# Shaping a helical minibinder against MIF

The starting design was an 84-residue helical minibinder set against macrophage migration inhibitory factor (MIF) from Pasteurellaceae. All structures here were computer models, and every effect on binding was predicted from them rather than measured.

Target sequence: MAFILLKTNQPLSAEQENALQAQIGQAMGLIGQSADYLLLGLEGGQSLYLRGAKQPAALLQISIFGNDSHQGYAPFSQALTQIVSQTLAIPAANIYIKFDDLQSWAVAGRLMEK

Starting design: SMSREEVERRLRKAARRYLRALREANKAAEDADDTVELLKIHFRFQKALDRAYRAGNEEAFRRFMRVLRELLRELDEFIRRKNQ

A model of the two together, with the target as the first chain:
Amino acid sequence: MAFILLKTNQPLSAEQENALQAQIGQAMGLIGQSADYLLLGLEGGQSLYLRGAKQPAALLQISIFGNDSHQGYAPFSQALTQIVSQTLAIPAANIYIKFDDLQSWAVAGRLMEK
Amino acid sequence: SMSREEVERRLRKAARRYLRALREANKAAEDADDTVELLKIHFRFQKALDRAYRAGNEEAFRRFMRVLRELLRELDEFIRRKNQ
Repeated sequence: MAFILLKTNQPLSAEQENALQAQIGQAMGLIGQSADYLLLGLEGGQSLYLRGAKQPAALLQISIFGNDSHQGYAPFSQALTQIVSQTLAIPAANIYIKFDDLQSWAVAGRLMEK
Repeated sequence: SMSREEVERRLRKAARRYLRALREANKAAEDADDTVELLKIHFRFQKALDRAYRAGNEEAFRRFMRVLRELLRELDEFIRRKNQ
């Protein structure tokens, strides 16, 4: 189960949004997760400053329930960086990713916890 | 004996098989109760996979495969019920 929020200072077209959701969904298998349980948020036009400048940048906030070993996080980070860099024309060095390992999660009104 | 690298490779292959079966089961889901049923199966999968990756040995892989076969059977049974 996963929630991913992508924030970028770049504008997002409908075509770019569709490419992101499809390719990020396809990458979910790298961490043993199903795209069917992915909630993906895309936020363009955000005020992001990297190294003191408003240069093209993105932040991915990734919340995962059920992968405490962090299996696949390294190749997943590489895949997401490539997808975002190519789709949004953002230098890979300007793409930051954080992972949060959740202790509890609710879906369809039902709490799931460790 | 099997190396950690070979165990991890086999775990990835088995996980892909499970994820394909889960995707098919999700196509059959009709309501929130169905969604919760499949999420509980998936959580058991995630816990089993996590334990197997942490141990990283042949014994852990064999234990994981026993759990995986049970979960695949449960997914198949779910699909059959929904197709009736």

Helix 2 supplied most of the interface. Its L39 and F43 covered a hydrophobic patch formed by target M1, Y37, F65, V107 and M112. At one end D33 and V36 met target R110, while at the other D50, Y53 and R54 lay along the target's G66–Q71 loop. Helix 1 rested against the target's G32–Y37 loop. Below, MIF residues are labelled as the target's, and all others belong to the binder.

## The middle of helix 2

Round 1 tried Q46N, shortening a glutamine that hydrogen-bonded to target Q33 and the backbone of target F65. The ranking hardly moved, and the starting design remained the baseline. N46 still touched target G66 but made neither bond, suggesting that those bonds contributed little.

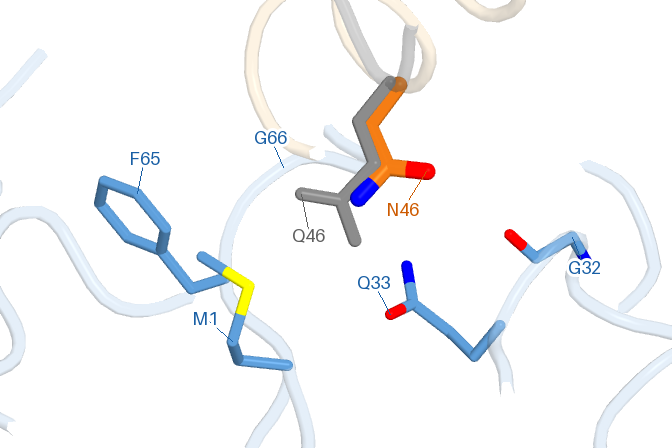
Q46N beside target M1, G32, Q33, F65 and G66, with the old side chain gray, the new one orange and target residues blue. Throughout, dashed lines are the polar contacts of just the one model drawn; the description keeps to bonds found in a majority of the models.

In round 2, F45Q replaced a ring that only grazed target G32. Predicted binding was about the same, so the change was not kept. Q45 could not be placed reliably, but the position appeared to be peripheral.

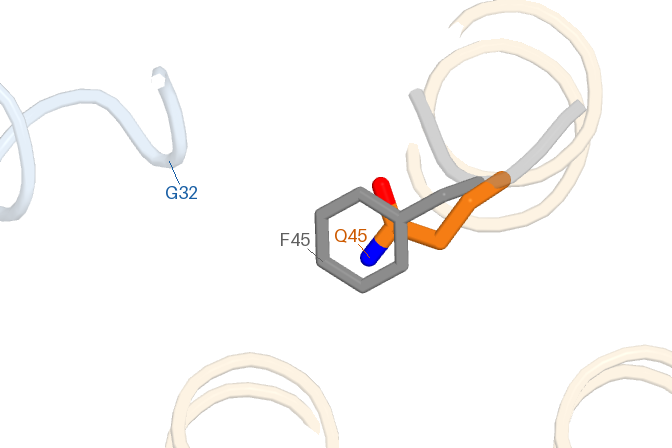
F45Q near target G32.

## The hydrophobic patch and the D68 loop

Round 3 combined L39A/F43L/D50N. L39 and F43 had covered the hydrophobic patch, and D50 had hydrogen-bonded to target D68 and S69. The variant ranked lower and was dropped. Its pose was uncertain, so contacts could not explain the loss, though shrinking two central side chains together may have removed too much packing in this background.

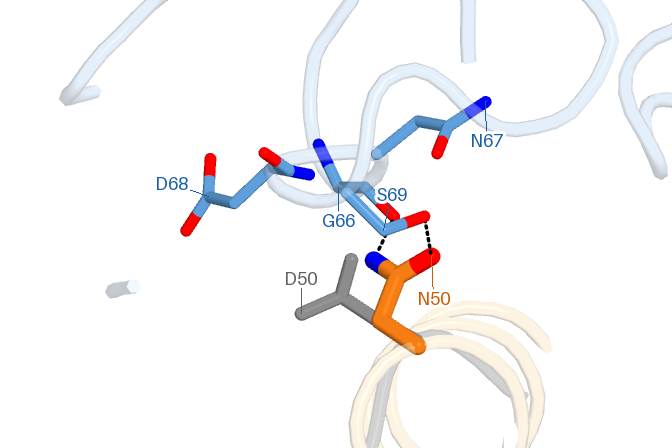
D50N beside target G66, N67, D68 and S69.

D50N returned in round 4 within A15I/V36I/D50N. A15 had made no stable contact, V36 had touched target R110, and D50 had sat near the negative charge of target D68. This design was predicted to bind more tightly and became the baseline. I15 reached target G32, I36 stayed against target R110, and N50 hydrogen-bonded to target S69 and the backbone of target G66. Less charge repulsion and extra packing could both have helped.

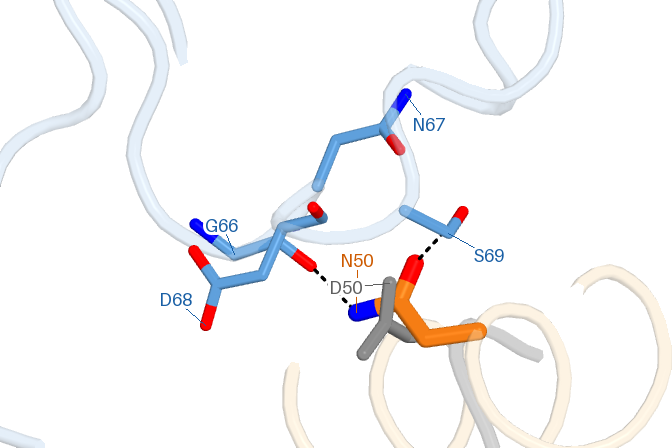
D50N with the target loop from G66 to S69.

Round 5 made N26M/L39A. N26 had hydrogen-bonded to target D36 and Y37, while L39 had lain against target M1, Y37 and W105. Predicted binding was stronger, and both changes were carried forward. M26 rested on the same residues as N26, the backbones of A39 and T35 hydrogen-bonded to target Y37, and H42 bonded to the backbone of target S34. The smaller alanine may have let the target's tyrosine settle against helix 2, although the methionine could share the credit.

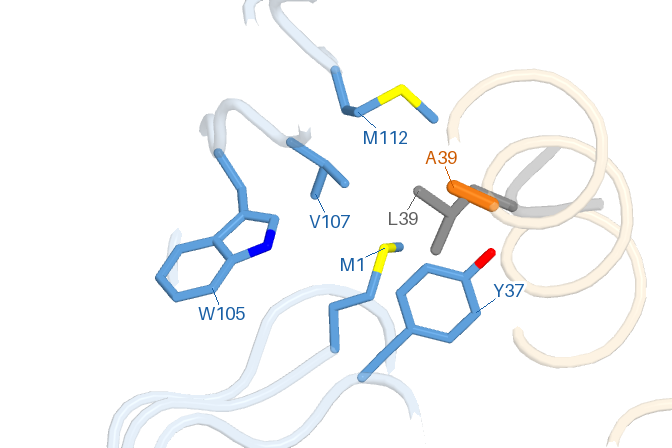
L39A among target M1, Y37, W105, V107 and M112.

Round 6 tested I15M/N50D/R54E. I15 had touched target G32, N50 had bonded to target G66 and S69, and R54 had bonded to the backbone of target D68. The result ranked far lower and was discarded. No reliable pose emerged, but placing two acidic side chains near target D68 plausibly caused repulsion.

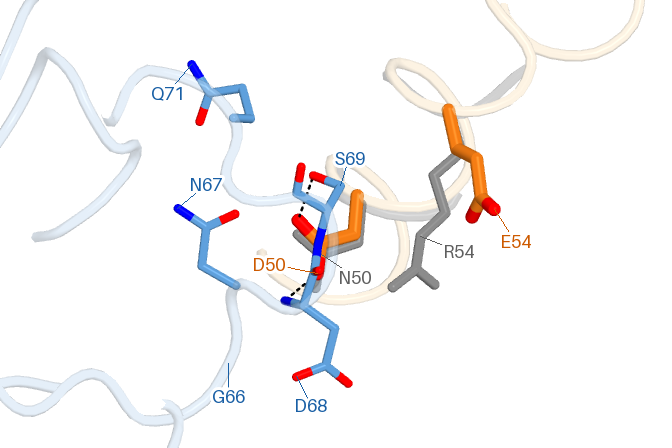
N50D and R54E beside target G66, N67, D68, S69 and Q71.

In round 7 came F43L/E70R. F43 had contacted target F65, G66, M112 and K114, whereas E70, on helix 3, had no lasting target contact. The pair ranked higher and entered the baseline. L43 fitted against target M1, F65 and M112, and K47 reached target K114. Leucine may have suited the patch better, but an indirect effect of R70, which stayed off the interface, could not be excluded.

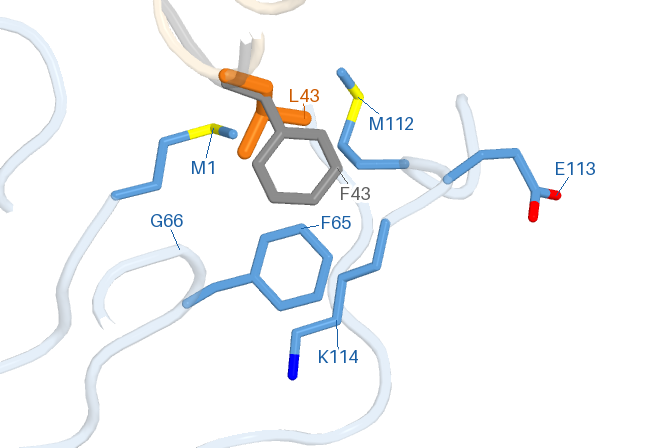
F43L among target M1, F65, G66, M112, E113 and K114.

Round 8 made R54E alone, replacing the arginine that bonded to the backbone of target D68 and leaned on target S69. Predicted binding was far weaker, so R54 stayed. E54 lost the bond and only brushed target S69. A glutamate side chain cannot donate that hydrogen bond and was probably repelled by target D68, which could also explain much of round 6.

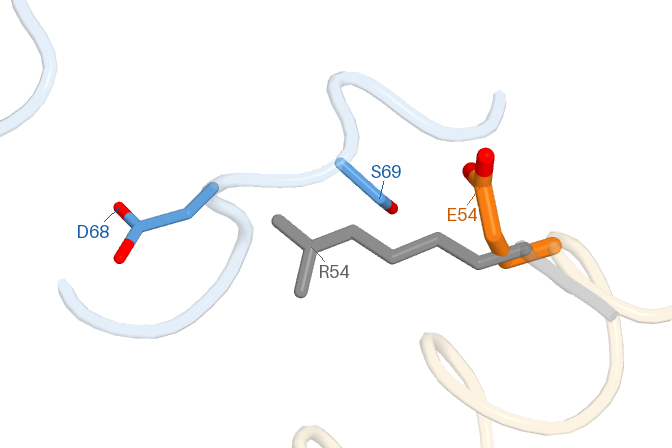
R54E beside target D68 and S69.

## Along helix 2, from target R110 to Q71

Round 9 introduced A28V/K40E/Q46N. A28 had no stable contact, K40 sat near the positive charge of target R110, and Q46 hydrogen-bonded to target Q33. The combination was predicted to bind more tightly and was adopted. E40 formed a salt bridge with target R110 and touched target M112, V28 remained off the interface, and N46 lay against target G66. Since Q46N alone had been neutral earlier, turning repulsion into attraction at position 40 was the likeliest explanation, though it was not tested separately.

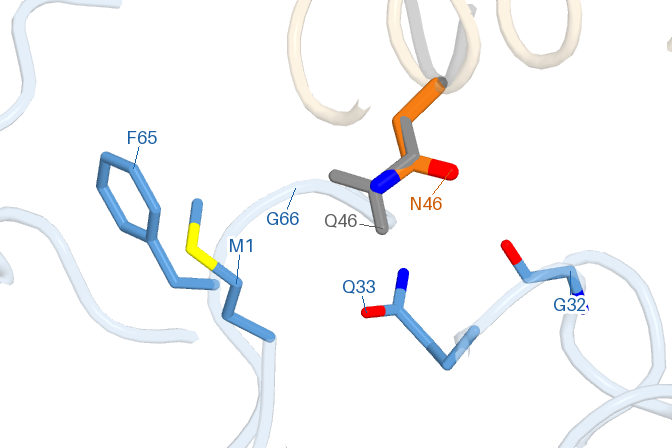
Q46N with target M1, G32, Q33, F65 and G66.

N50D/Y53F followed in round 10. N50 had bonded to target G66 and S69, and Y53 had rested on target Q71. The variant ranked lower and was set aside. F53 kept the contact with target Q71, while D50 still bonded to target S69 but lost target G66 and came close to target D68. Repulsion again seemed the likely cause.

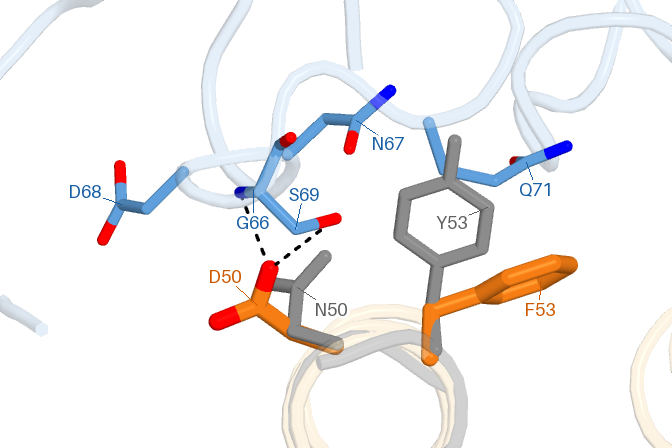
N50D and Y53F beside target G66, N67, D68, S69 and Q71.

Round 11 tried A39L/L43M, where A39 had touched target M1, Y37 and M112, and L43 had touched target F65. This design was predicted to bind far more weakly, leaving the baseline in place. Both new side chains reached more of the patch, yet H42 lost its bond to the backbone of target S34. The added bulk may have disturbed the fit nearby.

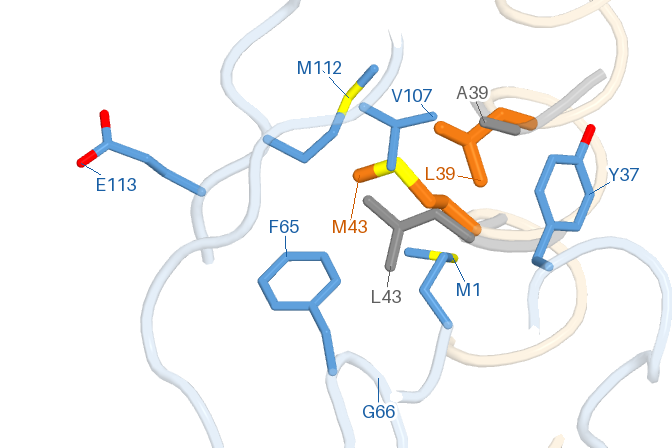
A39L and L43M among target M1, Y37, F65, G66, V107, M112 and E113.

## Helix 1 and the target's flanking loops

In round 12, Y18F removed the hydroxyl from a helix 1 residue with no stable target contact. It ranked higher and was kept. F18 did not engage the target either, although K47 gained a hydrogen bond to the backbone of target E113. The contacts did not clearly explain the gain; altered packing within the binder was one possibility.

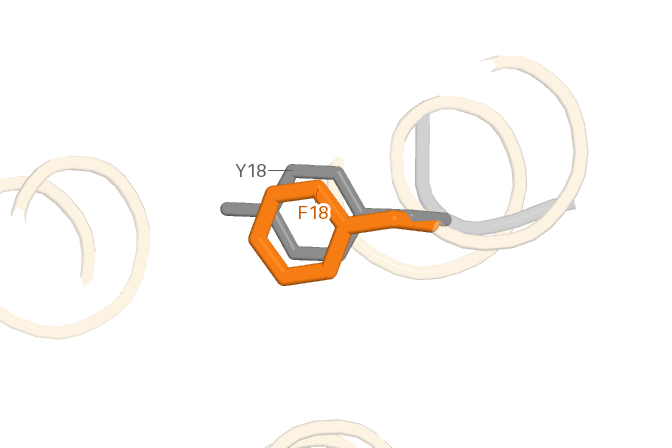
Y18F, with no target residue close enough to be drawn.

Round 13 made H42S/Y53N. H42 had lain against target Q33 and Y37 while bonding to the backbone of target S34, and Y53 had touched target Q71. Predicted binding was much weaker, and neither change was retained. S42 no longer held any target contact, whereas N53 still met target Q71. The salt bridge from R23 to target D36 and the bond from R54 to target D68 also disappeared, suggesting that the pair loosened the interface broadly.

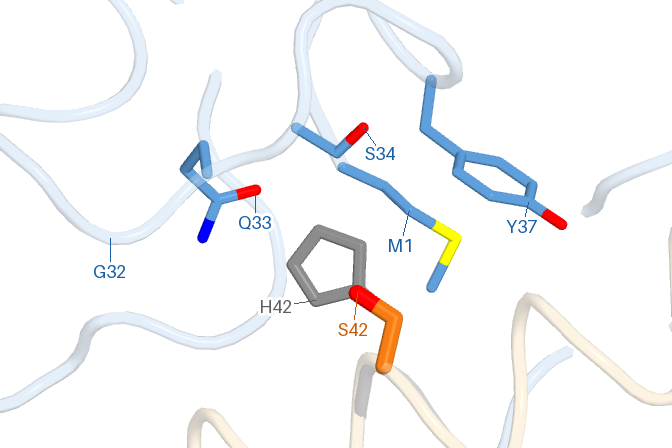
H42S near target M1, G32, Q33, S34 and Y37.

Round 14 enlarged two side chains with I36W/N50Q. I36 had contacted target A108 and R110, and N50 had bonded to target G66 and S69. The design ranked lower and was not kept. Q50 bonded along the target loop's backbone and W36 touched target R110, whose salt bridge switched from E40 to D33. The tryptophan may have crowded that site, or the glutamine may have been too long for the loop.

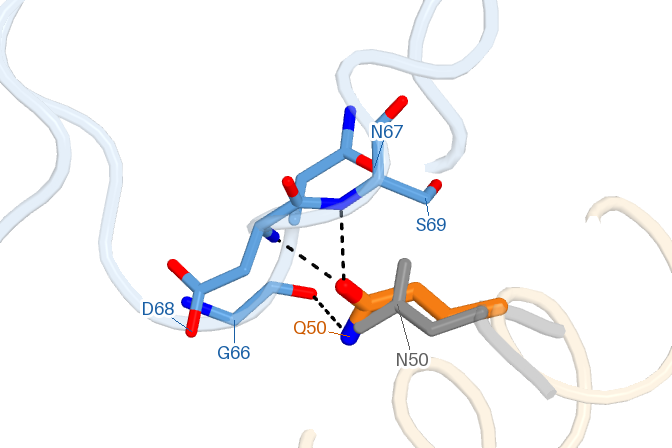
N50Q beside target G66, N67, D68 and S69.

In round 15, A32G trimmed a residue that only skimmed target A108. Predicted binding was essentially unchanged, and the baseline stood. The glycine made similarly faint contact, as might be expected at the edge of an interface.

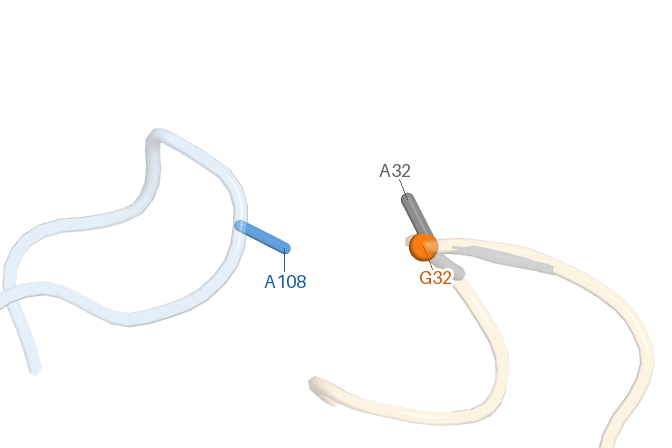
A32G near target A108.

Round 16 combined I15S/I36L/A39L. I15 had touched target G32, I36 target A108 and R110, and A39 target M1 and Y37. The variant ranked far lower and was dropped. S15 scarcely reached target G32, L36 kept the same partners, and L39 extended to target V107 and M112. As in round 11, H42 lost its bond to target S34, pointing to crowding at position 39, though the other changes may have contributed.

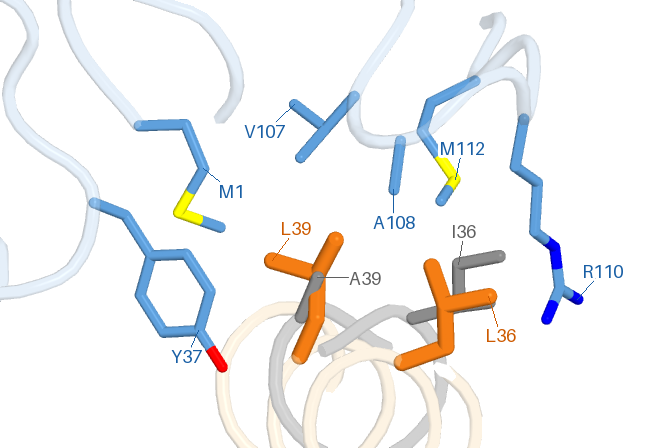
A39L and I36L among target M1, Y37, V107, A108, R110 and M112.

Round 17 tested A32V/H42F. A32 had grazed target A108, and H42 had touched target Q33 and Y37 and bonded to target S34. The pair was predicted to bind much more weakly and was rejected. V32 pressed on target A108, and F42 spread over target G32, Q33, S34 and Y37, but R23 lost its salt bridge. Phenylalanine cannot make the histidine's hydrogen bond, and the extra packing apparently did not compensate.

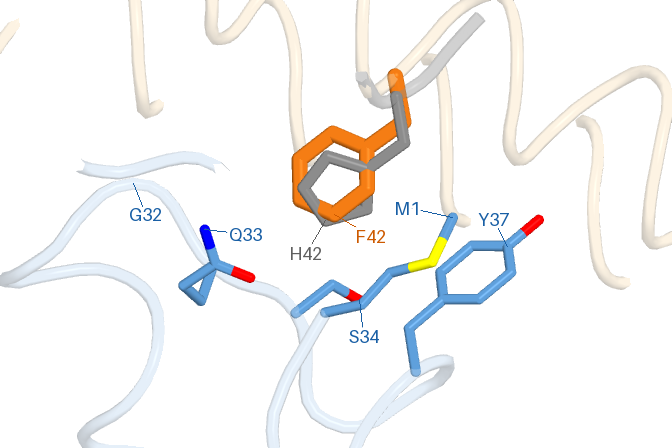
H42F near target M1, G32, Q33, S34 and Y37.

## The resulting interface

The best design was the baseline set in round 12, which ranked far higher than the start and had a confidently modelled interface. It carried A15I/Y18F/N26M/A28V/V36I/L39A/K40E/F43L/Q46N/D50N/E70R. These included all three changes rejected together in round 3, suggesting that their value depended on the surrounding sequence.

Final design: SMSREEVERRLRKAIRRFLRALREAMKVAEDADDTIELAEIHLRFNKALNRAYRAGNEEAFRRFMRVLRRLLRELDEFIRRKNQ

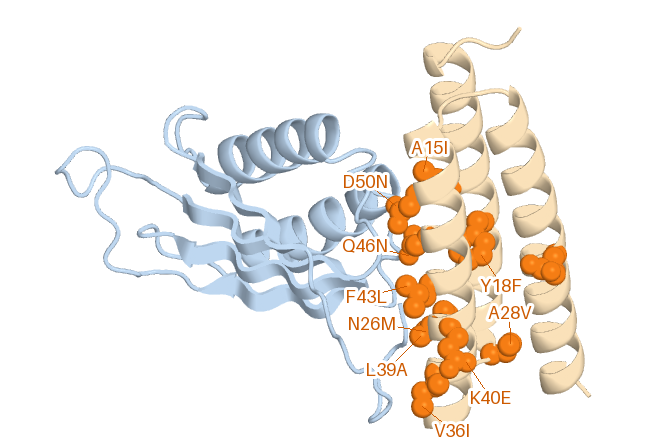
The final complex, with the target pale blue, the binder pale orange and side chains that differ from the start shown as orange spheres.

## What this target wants from a binder

At the hydrophobic patch, the predictions favored a compact fit: alanine at 39, leucine at 43, and histidine at 42 bonding to the backbone of target S34. Around these, the preferred combinations placed isoleucine at 15 and 36 and methionine at 26.

Toward the ends of helix 2, the predictions favored complementing the target's charges. Glutamate at 40 paired with target R110, while neutral asparagine at 50 and arginine at 54 suited the loop around target D68. Position 54 had the clearest evidence, since most others were changed only in groups.

The predictions argued against acidic residues at 50 or 54, replacing H42, and, once the neighbouring contacts were established, combinations adding bulk at 36 or 39. Side chains that touched more of the target often accompanied weaker predicted binding when a nearby hydrogen bond or salt bridge was lost.